# Designing a minibinder against a Clostridium HTH LytTR-type domain-containing protein

The target was an HTH LytTR-type domain-containing protein from Clostridium.

Target sequence: MLKKNKLVELDSKCFYCKKDKGEGEEVIPLEQIKYVNIKRRNIYVLVKGEEVFIKRFTLPNVKDKYILEQMIEREIIYYFKDITNMCYSYYIYGESKNTLEIMIFCLNCNGISKIKDIALKNNLKAVWIIQNIFLEYFSKHILQRQFVFMCNYEDNLYLVACKEKCIVATKTLKLLSDKINLSCILEDFLKECCEKDISMNNTNIYVVNIEKEYLKPLDKKHICIDLGTINKQEFNAYMERRLKV

Starting binder: MRRELLSEQLSRDFEGNPVRTRLWRETDDDGDKRYYLEIVITEKDDDGEPFDIRFFPFLYYEKR

The predicted pose of the binder on its target:
């Protein structure tokens, strides 16, 4: 019996989906996805190995929506020179007489145009980023409003800064070397946050899938809380429960 | 569990496509609240027919 909901994972090179019968995954190169029709099912895409750019800023309270959107676009272009593979939006979370408080969200990756190809051929219901799923999975154990989350999964190191229980910065690194200095990586990330006017002083560092030998140097400078592990089997089981229909 | 739409903002992306940004609140049986954004971009296919792409770029949560 075919399940109504189908999860498709996307990285920089391929789409992956679990076979309906038997074991393993079907691997679909990015350029071939436009020819694929996944049998009249509800499709959910999970983006792996990418960063979400998030920025908060204040703009004048401009009543002309067209002018406002031009101001927002200039802020985005300032950070990115090439927007051809970008999905972005903004949200006004505060307003006063003279100012607007704006949050922008950008996902800029090679797979974005290919998500459109899925939507053209299939009933695409949602696109998720894996960082949000990790935060959801471990949310029962994260009690603080401000924290850094660091998760090693499938050769990617995901760093997420949260403030007021909202993601405010991400960094994703492909672990290509046997020489991994997590302390330097974390400090570089915190410095990048500070450069964006995001202070993460005295924040707890939650870690997942990090062996204790690598945690020791981090504990010298930071309060690290080990949330344990999640492997691919556990992750897939969680996603199946999340999509159960 | 109860799910509520708290707000919807209309805008356009860089290419002029309509964008709807929705703030949702989910309240579980224990009274804990989870907030998330849904971004819906409406694009057109080769025949000019509209279709939606839905992104969920972040999760905000609050525990009591």
């Amino acid at each position: 019996m075919l399940k109504k909901n189908k999860l498709v994972e996307l990285d920089s090179k391929c789409f992956y989906c679990k076979k309906d019968k038997g074991e393993g995954e079907e691997v679909i190169p990015l350029e071939q996805i436009k020819y694929v029709n996944i049998k009249r099912r509800n499709i959910y895409v999970l983006v792996k190995g990418e960063e979400v750019f998030i920025k908060r800023f204040t703009l004048p309270n401009v009543k002309d929506k067209y002018i406002l959107e031009q101001m927002i676009e200039r802020e985005i272009i300032y950070y990115f020179k090439d927007i051809t593979n970008m999905c972005y939006s903004y949200y006004i979370y505060g307003e006063s007489k003279n100012t607007l408080e704006i949050m922008i969200f950008c996902l800029n990756c090679n797979g974005i145009s290919k998500i459109k190809d899925i939507a053209l051929k299939n009933n695409l219901k949602a696109v998720w980023i894996i960082q949000n799923i990790f935060l959801e999975y471990f949310s029962k154990h994260i009690l603080q409003r401000q924290f850094v989350f660091m998760c090693n999964y499938e050769d990617n190191l995901y760093l997420v800064a949260c403030k007021e229980k909202c993601i405010v910065a991400t960094k994703t690194l492909k672990l290509l070397s046997d020489k991994i200095n997590l302390s330097c990586i974390l400090e570089d990330f915190l410095k990048e946050c500070c450069e964006k006017d995001i202070s993460m002083n005295n924040t707890n560092i939650y870690v997942v899938n990090i062996e204790k030998e690598y945690l020791k140097p981090l504990d010298k400078k930071h309060i690290c809380i080990d949330l344990g592990t999640i492997n691919k089997q556990e992750f897939n089981a969680y996603m199946e429960r999340r999509l159960k229909v | 569990m109860r799910r509520e739409l708290l707000s919807e903002q209309l805008s356009r992306d860089f290419e002029g496509n309509p964008v709807r940004t929705r703030l949702w609140r989910e309240t579980d049986d224990d009274g804990d609240k989870r907030y998330y954004l849904e971004i819906v971009i409406t694009e057109k296919d080769d025949d000019g027919e509209p279709f939606d792409i839905r992104f969920f770029p972040f999760l905000y949560y609050e525990k009591r």

All structures and outcomes here were computed rather than measured, with each design judged by how a structure prediction model scored its interface.

## The edge strand and the neighbouring sheet

The first design, T21I/F56I, ranked lower than the starting binder, which remained the template. The model could not place it with confidence, so only the old contacts offered clues. Binder Thr21 had hydrogen-bonded to target Ser89 and rested against Tyr91, and isoleucine has no hydroxyl to offer. Binder Phe56, on the fourth strand at the edge of the sheet, had laid its ring against target Ala126 and Trp128 while its backbone paired with Val127. Isoleucine could keep that pairing in principle, but might cover the surface less well. Either change could have been responsible.

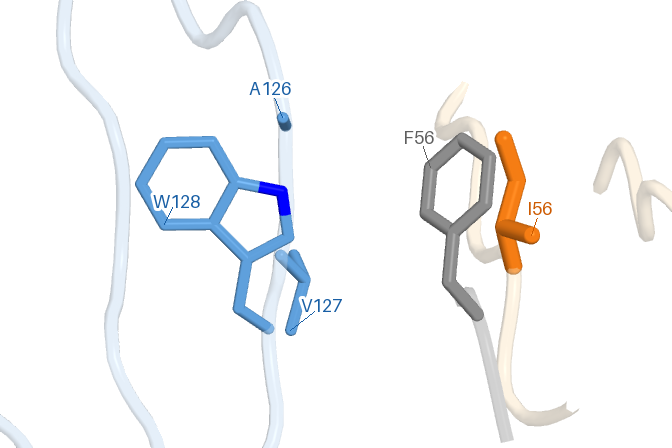
The F56I change near target Ala126, Val127 and Trp128, with the old side chain in gray, the new one in orange and the target's residues in blue. These views use one predicted model apiece and draw its polar contacts as dashes; a bond that most other predictions lack is treated as absent in the text.

R34E/I53K came out far behind in the prediction, and its position on the target was also uncertain. Binder Arg34 had formed a salt bridge with target Glu136, so a glutamate there would face a like charge. Binder Ile53 had leaned on target Lys116 and Ala119, where a lysine would bring positive charges together. Repulsion was plausible at both sites.

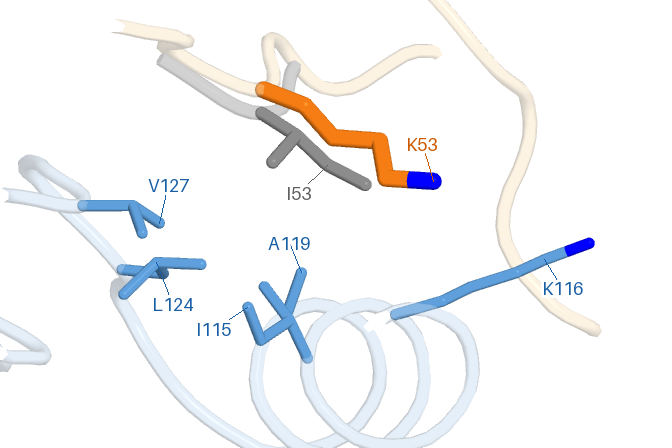
The I53K change, laid onto the earlier design's pose, with target Ile115, Lys116, Ala119, Leu124 and Val127.

With R54K/E62G, the score was essentially unchanged, and the template was kept. Binder Lys54 lay against target Lys125 and hydrogen-bonded to Val127 backbone to backbone, just as the arginine had. Such pairing needs no particular side chain, which probably explained the tolerance. Binder Glu62 had only grazed target Arg145 and Lys165, and the glycine was similarly peripheral, near Glu164.

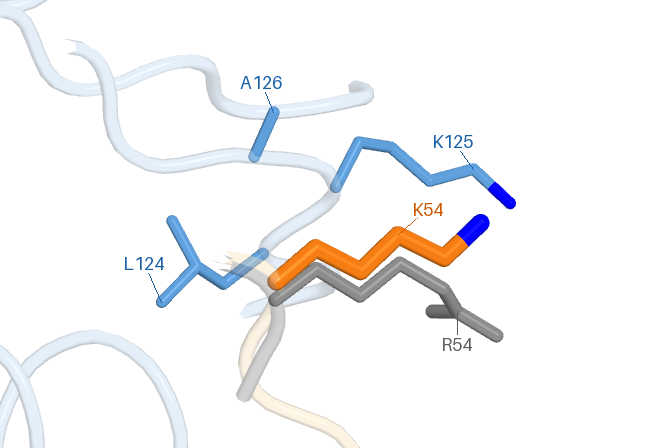
The R54K change beside target Leu124, Lys125 and Ala126.

T21V/E43L was expected to be a weaker binder than the template and had no reliable placement. Valine has nearly the shape of threonine but could not supply the hydrogen bond from binder position 21 to target Ser89. Leucine at binder position 43 removed the charge that had paired with target Lys116. Both changes traded a polar partner for hydrocarbon, and their costs could not be separated.

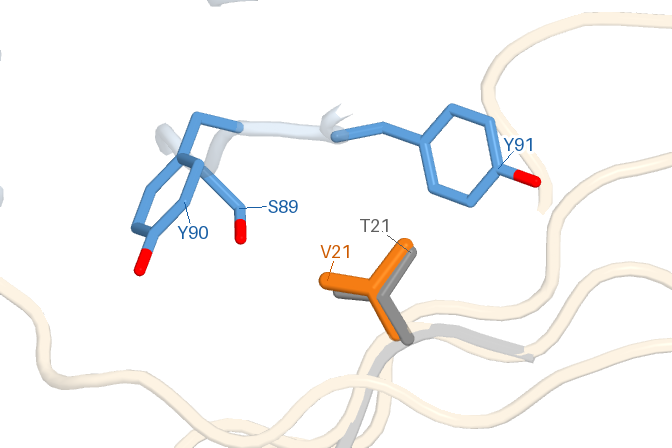
The T21V change next to target Ser89, Tyr90 and Tyr91.

## Around target Glu136 and the face of the sheet

L23V/R34Y ranked far higher and became the template. Binder Val23 still met target Tyr91, as the leucine had. Binder Tyr34 gave up the salt bridge to target Glu136 and lay against that residue instead, while the unchanged binder Tyr36 gained both a hydrogen bond and close contact with it. Binder Ser7 also settled against target Tyr91.

Some contacts disappeared: binder Phe14 left target Ile77, binder Leu37 drew away from target Tyr91, and binder Thr21 lost its hydrogen bond to target Ser89. Neither that bond nor the arginine's salt bridge was therefore indispensable. Aromatic cover of the helix carrying Glu136 may have been the advantage, though the shorter side chain at 23 could equally have let the sheets settle differently.

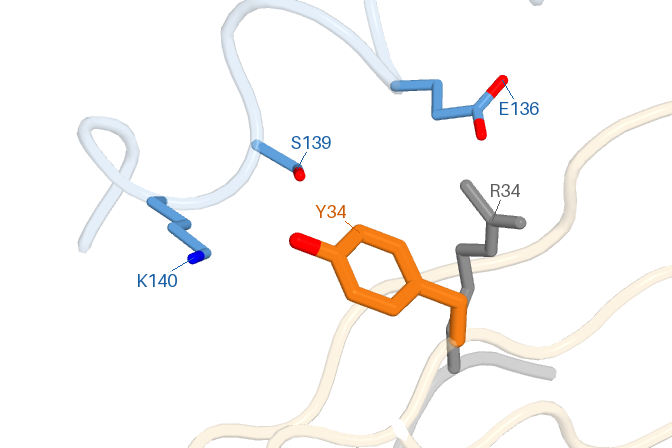
The R34Y change alongside target Glu136, Ser139 and Lys140.

L37Q/F55M was inferior to this new template by the score. Binder Leu37 had touched target Met103, whereas the glutamine only brushed Tyr91 and Phe105. Binder Phe55 had sat among target Cys87, Phe105, Leu107 and Val127, and methionine kept most of this patch but missed Leu107. Binder Ser7 lost its hold on target Tyr91, although new contacts formed with target Ile115, Leu120 and Trp128. A polar amide and a thinner, more flexible side chain probably suited this hydrophobic region less well.

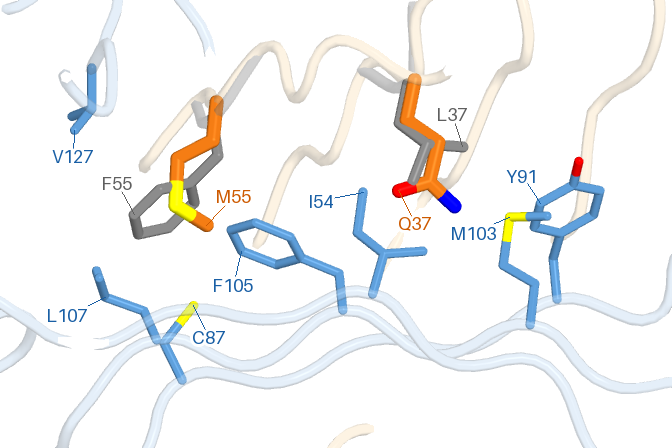
The F55M and L37Q changes among target Ile54, Cys87, Tyr91, Met103, Phe105, Leu107 and Val127.

## The first strand along target Tyr88 to Ile92

Q9M/D13N finished level with the template in the prediction and was not carried forward. Binder Gln9 had hydrogen-bonded to the backbone of target Tyr90 and Ile92. Methionine lost those bonds but lay along Tyr90, Tyr91 and Ile92, so nonpolar contact may have made up the difference. Binder Asn13 rested on target Tyr88 as the aspartate had, suggesting that the charge mattered little.

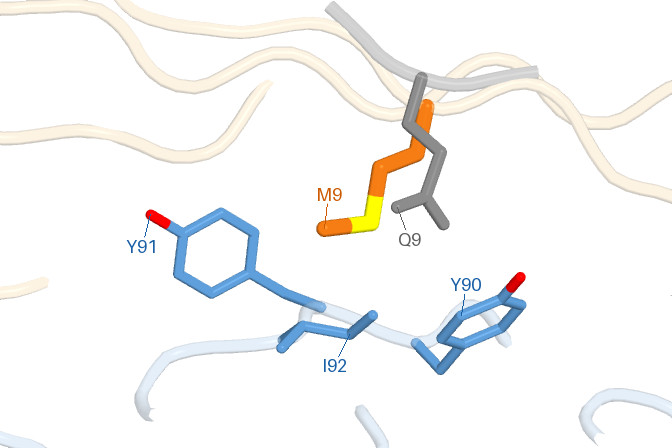
The Q9M change beside target Tyr90, Tyr91 and Ile92.

R12K/L37P ranked far lower, and the model found no convincing way to dock it. Binder Arg12 had made only glancing contact with target Glu69 and Tyr88, and lysine preserved its charge. Proline was the likelier culprit. It replaced binder Leu37, which had contacted target Met103 from within the third strand, and it lacks the backbone NH that a strand uses for pairing. The damage may thus have been to the binder's own fold.

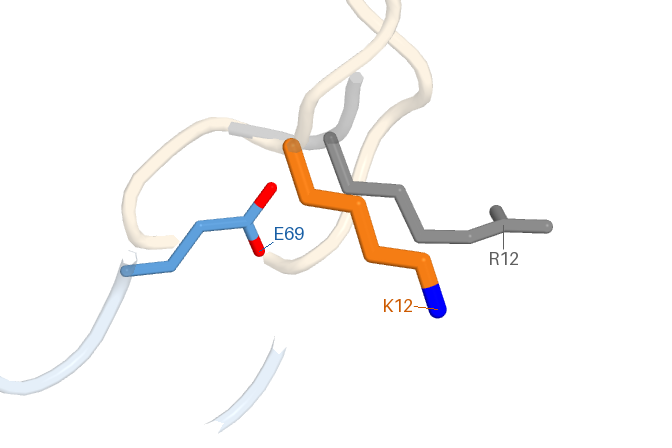
The R12K change near target Glu69.

Q9M/R12W was expected to be a much weaker binder, again without a trustworthy pose. Since Met9 had been tolerated alongside Asn13, suspicion fell on Trp12. The light contacts of binder Arg12 did not explain so large a drop. A bulky ring might have crowded the site, or the positive charge near target Glu69 might have mattered more than it appeared to.

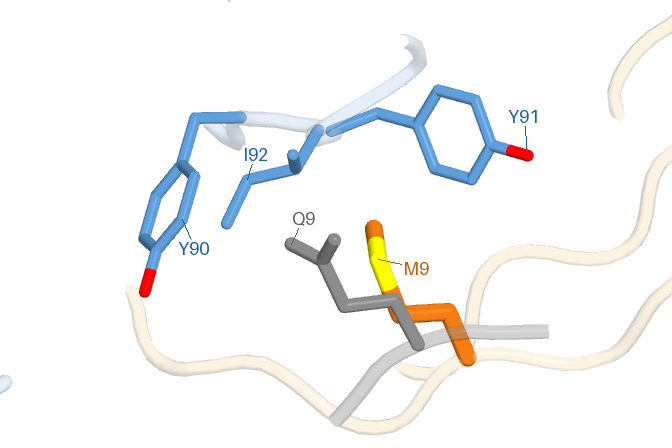
The Q9M change, laid onto the earlier design's pose, with target Tyr90, Tyr91 and Ile92.

## The fourth strand and the helix carrying target Glu136

F55L/Y60I was far inferior by the score. Binder Leu55 reached only target Val127, abandoning Cys87, Phe105 and Leu107. Binder Ile60 kept the tyrosine's contact with target Lys165 but lost Cys166. New hydrogen bonds from binder Thr21 and a salt bridge from binder Asp30 to target Lys140 did not compensate. Together with the methionine result, this suggested that position 55 needed the breadth of an aromatic ring, though neither replacement was tested alone.

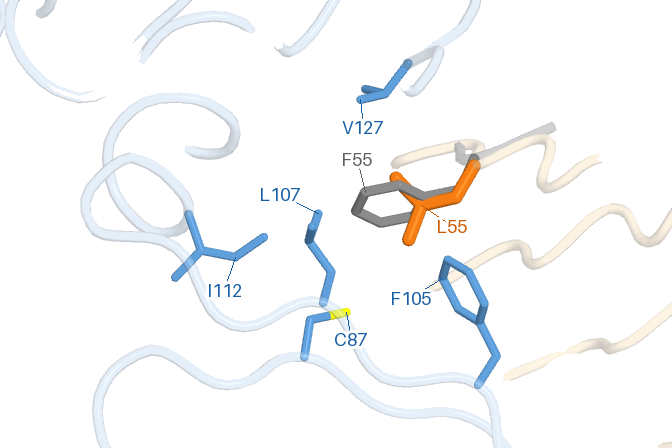
The F55L change with target Cys87, Phe105, Leu107, Ile112 and Val127.

Y34W/P57V came out ahead in the prediction and took over as the template. Binder Trp34 kept the contact with target Glu136 and extended to Lys140, as a larger ring could. Binder Val57 touched target Phe105 just as the proline had, but valine favors strands and restores a backbone NH, so it may have steadied the edge of the sheet. Either change might have supplied the gain, which came even though binder Asp32 lost its salt bridge to target Lys140 and binder Phe58 lost its packing against target Asn132.

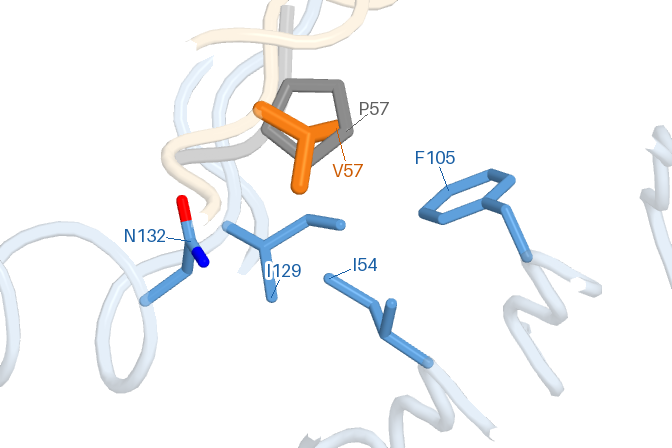
The P57V change among target Ile54, Phe105, Ile129 and Asn132.

Against that template, L37V/F58I ranked far lower. Binder Val37 actually met target Phe105 more closely than the leucine had. Binder Phe58, however, had spread across target Leu135, Glu136 and Ser139, with its backbone hydrogen-bonded to Asn132. Isoleucine touched only Asn132 and Glu136 and lost that bond. Binder Trp34 also left target Lys140, and binder Gln9 lost its bonds to the target backbone, despite gains at binder Phe14 and Thr21. Poorer cover of the helix was a reasonable explanation, although Val37 could not be cleared.

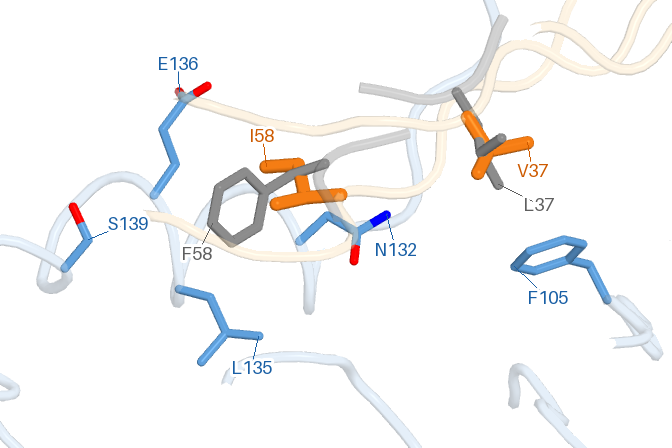
The F58I and L37V changes with target Phe105, Asn132, Leu135, Glu136 and Ser139.

## The margins of the interface and the helix contacts

F14L/Y60D made no appreciable difference to the score, so the template stood. In the binder's first loop, Phe14 had contacted target Glu73, Ile76, Ile83 and Tyr88. Leucine lost the isoleucines but picked up Met86. Binder Asp60 replaced the tyrosine's contact with target Lys165 by salt bridges to Arg145 and Lys165, a natural match for that basic patch. Both changes may have been harmless, or a gain at one may have hidden a loss at the other.

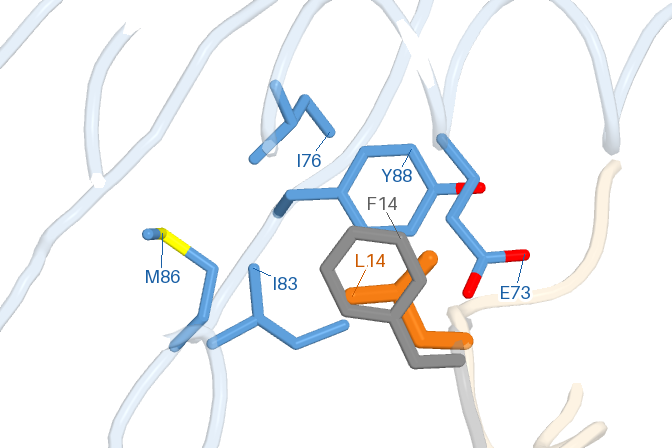
The F14L change among target Glu73, Ile76, Ile83, Met86 and Tyr88.

S7D/Q9Y likewise ranked alongside the template and was not adopted. Binder Asp7 preserved the serine's hydrogen bond and contact with target Tyr91. Binder Tyr9, like the earlier methionine, exchanged hydrogen bonds to the target backbone for a broader fit along Tyr90, Tyr91 and Ile92. This stretch seemed to accept either kind of interaction.

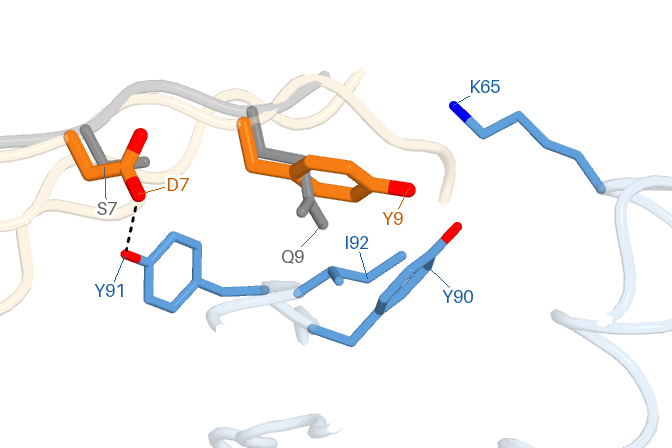
The Q9Y and S7D changes near target Lys65, Tyr90, Tyr91 and Ile92.

F14L/F58L came out behind in the prediction and was set aside. This time binder Leu14 touched only target Glu73 and Tyr88. Binder Leu58 kept the backbone bond to target Asn132 and the contacts with Leu135 and Glu136, but fell short of Ser139. Binder Phe51 left target Leu120, and new salt bridges from binder Asp30 and Asp32 to target Lys140 did not rescue the design. The earlier tolerance of Leu14 pointed toward position 58, with the caveat that Asp60 was now absent.

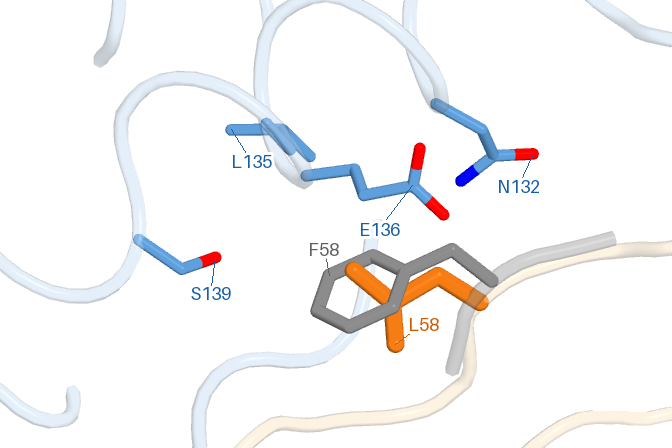
The F58L change against target Asn132, Leu135, Glu136 and Ser139.

## What the target wants from a binder

The best design overall carried L23V, R34W and P57V relative to the starting binder. It ranked far higher than the start, and its interface was predicted with confidence.

Final binder: MRRELLSEQLSRDFEGNPVRTRVWRETDDDGDKWYYLEIVITEKDDDGEPFDIRFFVFLYYEKR

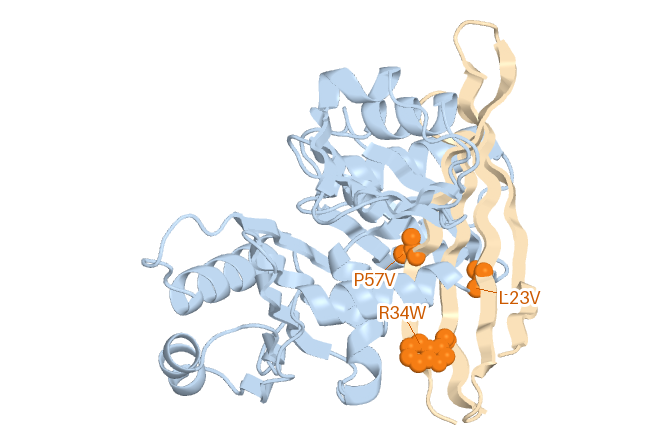
The whole final complex, with the target in pale blue, the binder in pale orange and the side chains that differ from the start as orange spheres.

The predictions favored a binder whose edge strand paired with target Val127 through the backbone at positions 54 and 56. They favored phenylalanine at binder position 55, spanning target Cys87, Phe105, Leu107 and Val127, and at 58, against Leu135, Glu136 and Ser139. A large aromatic at binder position 34, with Tyr36 beside it, suited the surface around target Glu136 and Lys140. Valines at 23 and 57 belonged to the improved designs, though changes always came in pairs and individual credit remained an inference.

Near target Lys116, the best design retained an acidic Glu43 and nonpolar Phe51 and Ile53. Binder positions 7, 9, 13, 54 and 62 accepted the alternatives tried, and position 60 could take an acid facing target Arg145 and Lys165.

The predictions argued against aliphatic replacements for binder Phe55, Phe56 and Phe58, like charges opposite target Glu136 or Lys116, and proline within the third strand. Every design that replaced binder Arg12, Thr21 or Leu37 also fell behind, so those were safest left alone. Extra salt bridges at the rim did not make up for designs with thinner aromatic contact at the center.